Biochemist: The target is a phospholipid-binding protein from Mycoplasmopsis meleagridis, possibly just one domain of it.

Target: MKITNYDYEITSNCFYEENSHTFLKNSAINTKGERFISFDLKWTKIKDAKSYALVLIDYEASRVIGQAFVHWIVANIKQNYLELGANINNKNIIQGLNSTVEGASDNRKGTIIECVPGGFKNNADKAADFFPPMPPDDRHLYTVKIYALDIEKINLENGYHLSELYEEMHNHIITEFETHFWFNPEGDK

Starting minibinder: MSEAQRRRILEAILPALRRMLRWYRRFLRKVKERNGGGELTNSQRLTAEFFEDQIESYQEEYDEYSR

What is the site like?

Structural biologist: It is mostly loops, with some helical and strand residues. All structures and outcomes here are computed predictions, not measurements.

Biochemist: What does the first round's substitution, F51E, do?

Structural biologist: It is predicted to be harmful, so the start remains the incumbent. Neither design docks convincingly, which leaves no contacts to explain why.

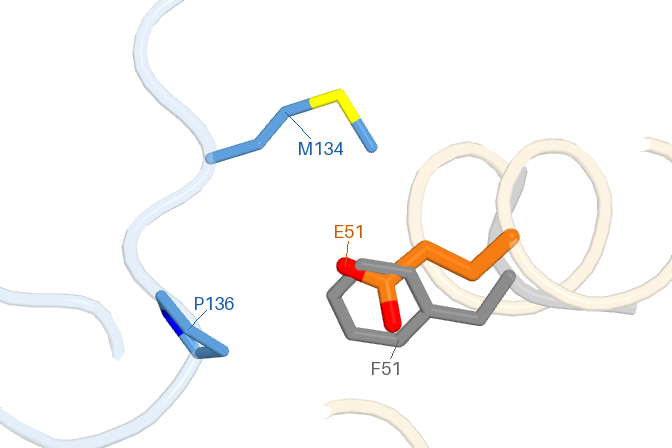
F51E near the target's Met134 and Pro136, with the old side chain gray, the new one orange and target residues blue. Throughout, dashed lines are the polar contacts of just the one model drawn; some don't hold up in repeat predictions, and the text doesn't count them.

Biochemist: What about R8H, W23M and E61D?

Structural biologist: This trio is predicted to be helpful and becomes the incumbent. A credible pose appears, with Asp61 in the binder's second helix forming a salt bridge to the target's Lys121. His8 and Met23, in the first helix, make no stable contact, but the three cannot be judged separately.

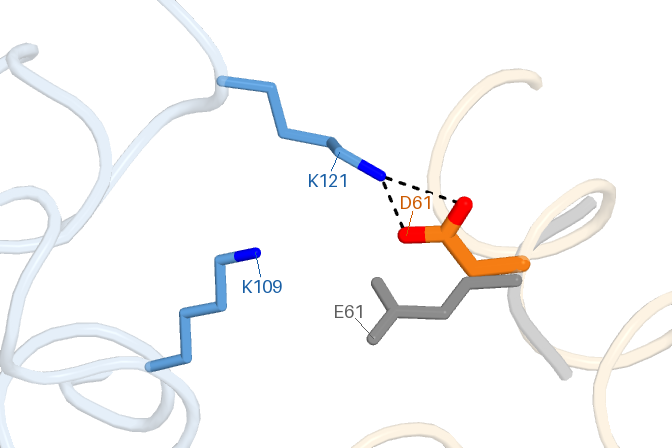
E61D with the target's Lys109 and Lys121.

Biochemist: And T47M, in the second helix?

Structural biologist: It is predicted to be helpful, and is kept. Threonine only grazes the target's Met134, whereas methionine lies against Met134, Phe183 and Pro185. A longer, flexible side chain probably reaches this nonpolar patch better. The pose also shifts, bringing the binder's Met23 and Tyr24 onto the target's Pro136.

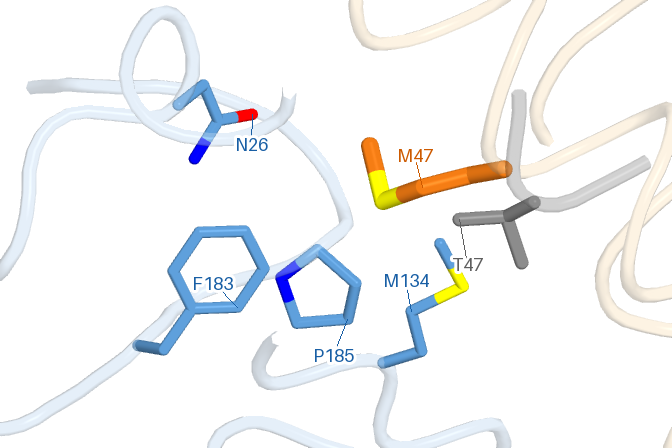
T47M with the target's Asn26, Met134, Phe183 and Pro185.

Biochemist: Next come L46G, M47F and F51N.

Structural biologist: Together they are predicted to be harmful, and the binder sits differently. Leu46 covers the target's Ile29, Asn30 and Thr31, but glycine only brushes Thr31. Asn51 gives up most of phenylalanine's contact with the target's Met134 and Pro136. Phe47 finds new partners, apparently without making up for these losses.

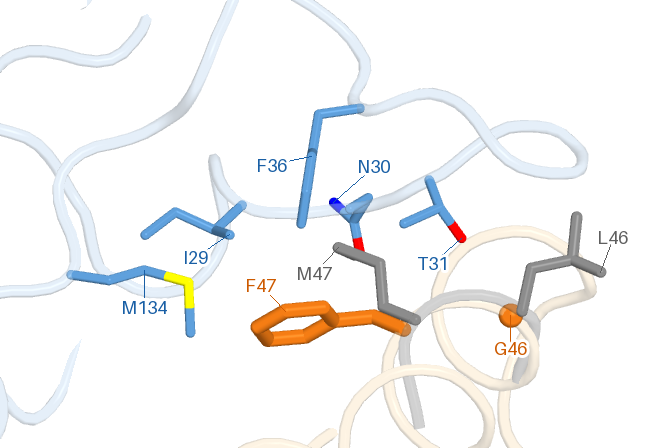
M47F and L46G, the old binder overlaid on the new pose, with the target's Ile29, Asn30, Thr31, Phe36 and Met134.

Biochemist: How do L17A, S43P and Y58F fare?

Structural biologist: They are predicted to be harmless but no gain, so the incumbent stays. Where serine meets only the target's Asn26, Pro43 adds Ile29, Phe183 and Pro185. Ala17 loses the target's Pro117, and residue 58 moves from Pro117 and Gly118 to Lys121. Gains and losses may cancel.

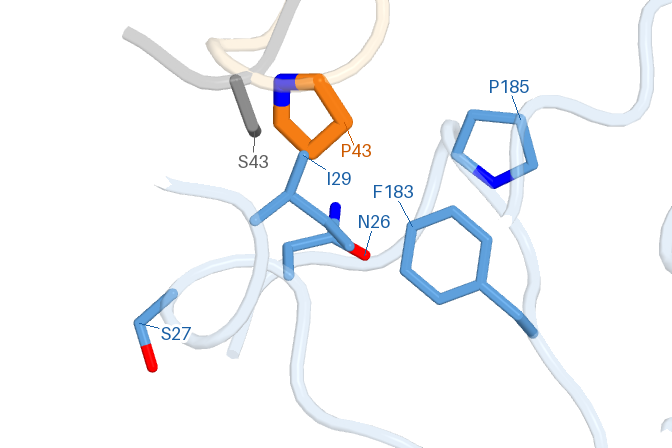
S43P with the target's Asn26, Ser27, Ile29, Phe183 and Pro185.

Biochemist: And A12M, S43V and S57L?

Structural biologist: That set is predicted to be harmful. Val43 gains the same partners as proline, Met12 loses alanine's faint touch on the target's Cys115, and residue 57 trades the target's Gly119 for Lys121. The contacts show no clear culprit.

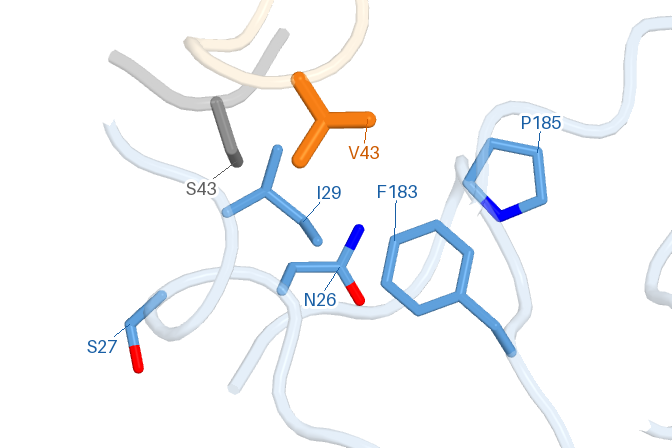
S43V with the target's Asn26, Ser27, Ile29, Phe183 and Pro185.

Biochemist: What happens with M23F, F27M and E33T, all in the first helix?

Structural biologist: They are predicted to be very harmful, leaving no reliable pose. In the incumbent, Met23 rests on the target's Val64, Pro136 and Asp137, and Phe27 on Pro185 and Glu186. Glu33 has no steady partner, so reshaping the other two is the likelier cause.

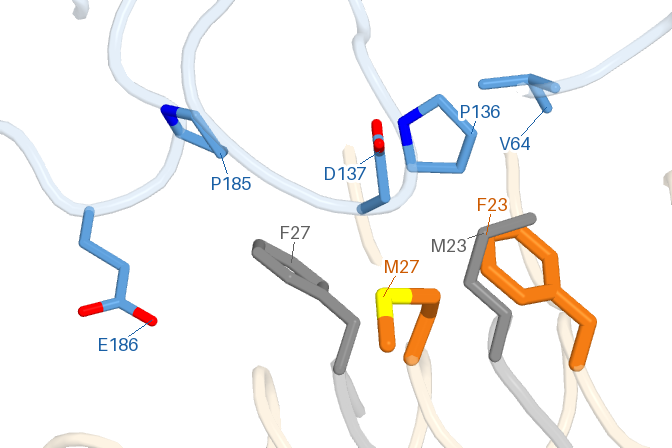
M23F and F27M with the target's Val64, Pro136, Asp137, Pro185 and Glu186.

Biochemist: Then L17Y, L46F and F50L?

Structural biologist: These too are predicted to be very harmful, with no convincing docking. The incumbent's Phe50 sits against the target's Phe120, Phe131 and Met134, a cluster that leucine may fill poorly. Rings replacing Leu17 and Leu46 could also crowd the target's Pro117 and Ile29.

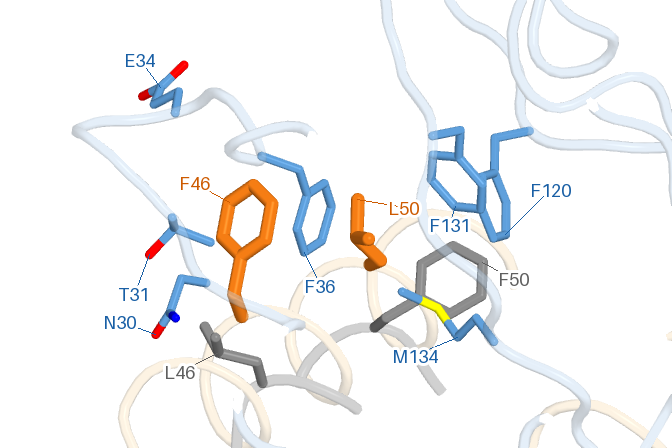
L46F and F50L with the target's Asn30, Thr31, Glu34, Phe36, Phe120, Phe131 and Met134.

Biochemist: What about Y24F, S43V and Y58F?

Structural biologist: This combination is predicted to be helpful and takes over as incumbent. Residue 24 leaves the target's Pro136 for Phe120, and residue 58 leaves Pro117 and Gly118 for Phe120 and Lys121. The binder's Met20 and Met23 also reach that ring, while Val43 again adds the target's Ile29, Phe183 and Pro185. Shedding two hydroxyls may favor this nonpolar cluster. S43V and Y58F each appeared earlier in sets that brought no gain, so context seems to matter.

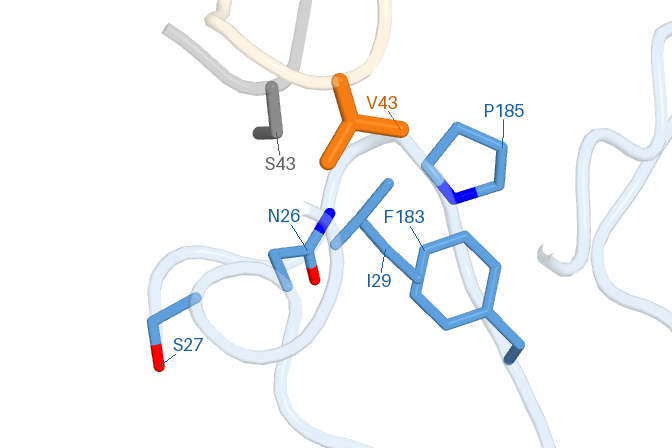
S43V with the target's Asn26, Ser27, Ile29, Phe183 and Pro185.

Biochemist: How about M23R, F27V and V43A?

Structural biologist: The round is predicted to be very harmful. On the target, Arg23 loses Phe120, Val27 loses Val64 and Ile65, and Ala43 loses Phe183 and Pro185. Two smaller side chains and a charged one probably cover these greasy surfaces less well.

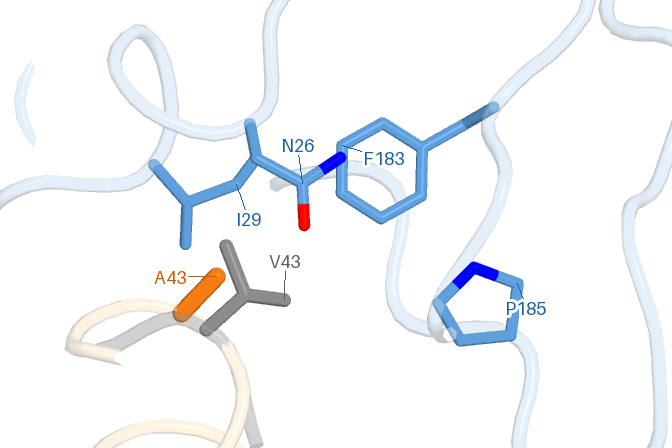
V43A with the target's Asn26, Ile29, Phe183 and Pro185.

Biochemist: And M47V alone?

Structural biologist: By itself it is predicted to be very harmful. Valine keeps the target's Met134 but swaps Pro185 for Phe36, and the binder shifts, pulling its Met20 and Met23 off the target's Phe120. Valine is short and branched like threonine, so hydrophobicity without reach seems insufficient.

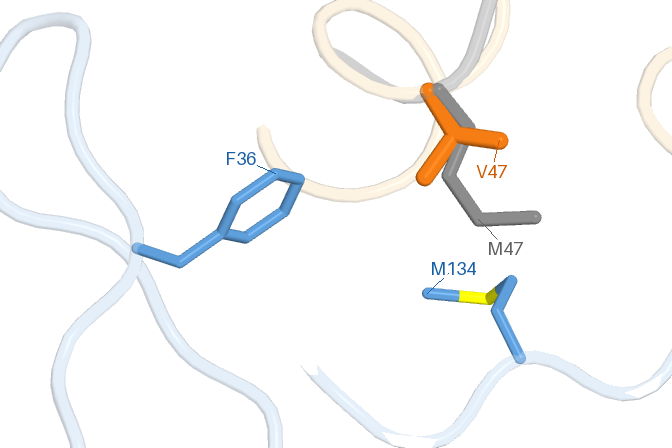
M47V, the old binder overlaid on the new pose, with the target's Phe36 and Met134.

Biochemist: What do K30P, M47N and Q54E do?

Structural biologist: They are predicted to be very harmful, and no trustworthy pose remains. The incumbent's Lys30 touches the target's Asp137, and its Gln54 hydrogen-bonds to the backbone of Lys121. Proline may break the first helix, asparagine is short and polar for Met47's patch, and glutamate's side chain cannot donate a hydrogen bond.

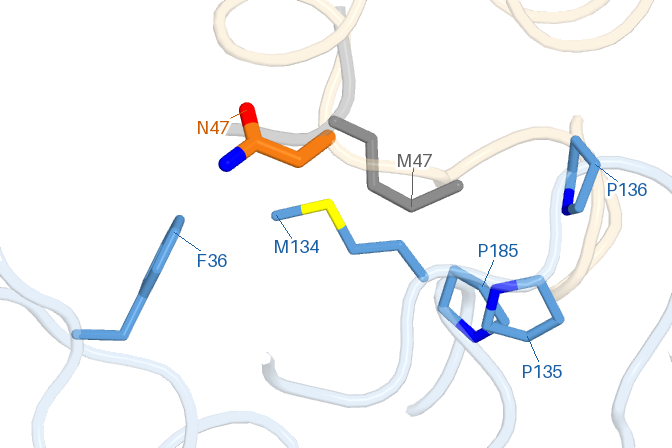
M47N, the variant overlaid on the earlier pose, with the target's Phe36, Met134, Pro135, Pro136 and Pro185.

Biochemist: And R34I with F50L?

Structural biologist: The pair is predicted to be very harmful, again without a credible pose. Arg34, in the binder's loop, forms salt bridges with the target's Asp138 and Glu186, which isoleucine cannot do. Phe50's ring also leaves its aromatic neighbors. Either loss could be responsible.

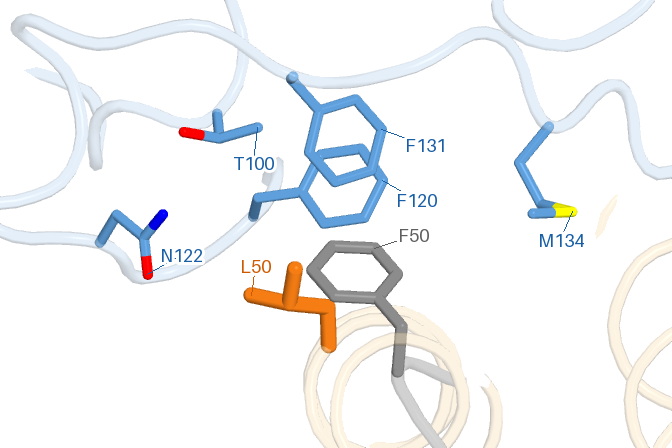
F50L with the target's Thr100, Phe120, Asn122, Phe131 and Met134.

Biochemist: What about F27W with R34K?

Structural biologist: This pair is predicted to be helpful, giving a new incumbent. Trp27 keeps phenylalanine's target partners, Val64, Ile65 and Pro136, perhaps covering them more fully. Lys34 touches only the target's Glu186, without arginine's salt bridges, so those appear dispensable. The binder's Gln44 and Gln54 gain hydrogen bonds to the target's Glu186 and Asn122, respectively. Neither substitution can take sole credit.

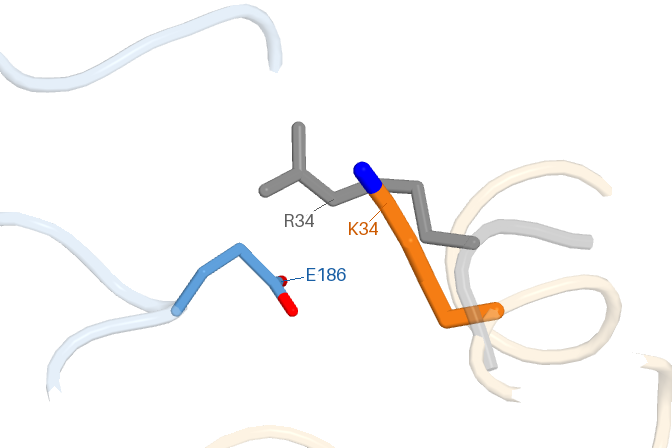
R34K, the old binder overlaid on the new pose, with the target's Glu186.

Biochemist: Next are V43A, F50T and F58M.

Structural biologist: They are predicted to be very harmful, and the binder adopts another pose. Ala43 barely reaches the target, Thr50 loses the target's Thr100 and Met134, and Met58 leaves Phe120 and Lys121 to graze Gly118. The second helix probably loses too much nonpolar packing.

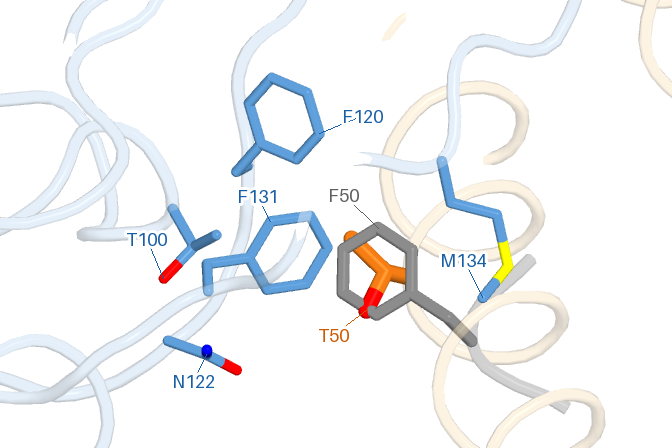
F50T with the target's Thr100, Phe120, Asn122, Phe131 and Met134.

Biochemist: And H8E, M47T and Y65R?

Structural biologist: This set is predicted to be harmful. His8 and Tyr65 both hydrogen-bond to the backbone of the target's Gly110, and both bonds go, though Arg65 turns tyrosine's hydrogen bond with Glu114 into a salt bridge. Thr47 keeps the target's Met134 but misses Pro185, consistent with a need for length.

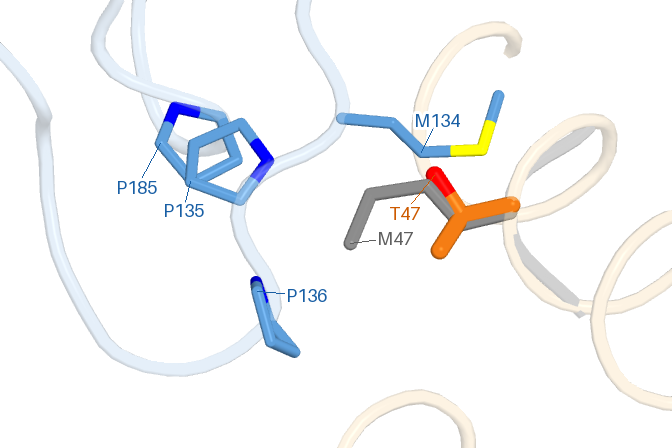
M47T with the target's Met134, Pro135, Pro136 and Pro185.

Biochemist: Which design is best overall?

Structural biologist: The incumbent carrying R8H, W23M, Y24F, F27W, R34K, S43V, T47M, Y58F and E61D. Its predicted binding is far better than the start's, with a confidently modelled interface.

Final design: MSEAQRRHILEAILPALRRMLRMFRRWLRKVKEKNGGGELTNVQRLMAEFFEDQIESFQEDYDEYSR

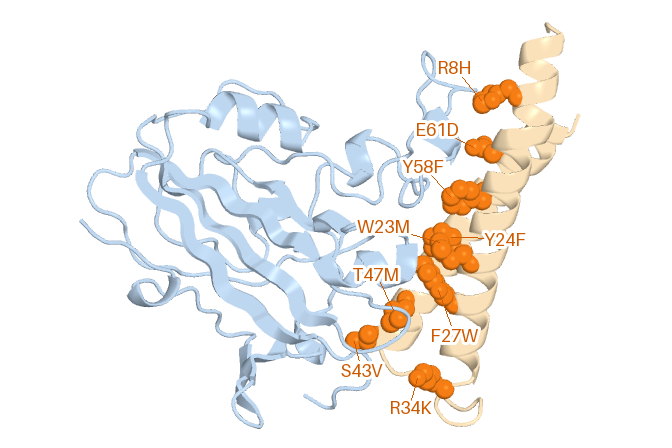
The final complex, with the target pale blue, the binder pale orange and side chains that differ from the start as orange spheres.

Biochemist: So what does this target want?

Structural biologist: The predictions favor broad nonpolar coverage. The best-supported choice is a long, flexible methionine at binder position 47, spanning the target's Met134 and Pro185. Evidence from combined substitutions favors phenylalanines at 24, 50 and 58 around the target's Phe120, a large aromatic at 27 over Val64, Ile65 and Pro136, and Val43 and Leu46 beside Ile29. Polar support comes from the binder's Gln54 and Asp61 at the target's Lys121, and from His8 and Tyr65 at Gly110. The predictions disfavor short side chains at 47, and every set that shrinks Phe50 or Val43 fares much worse.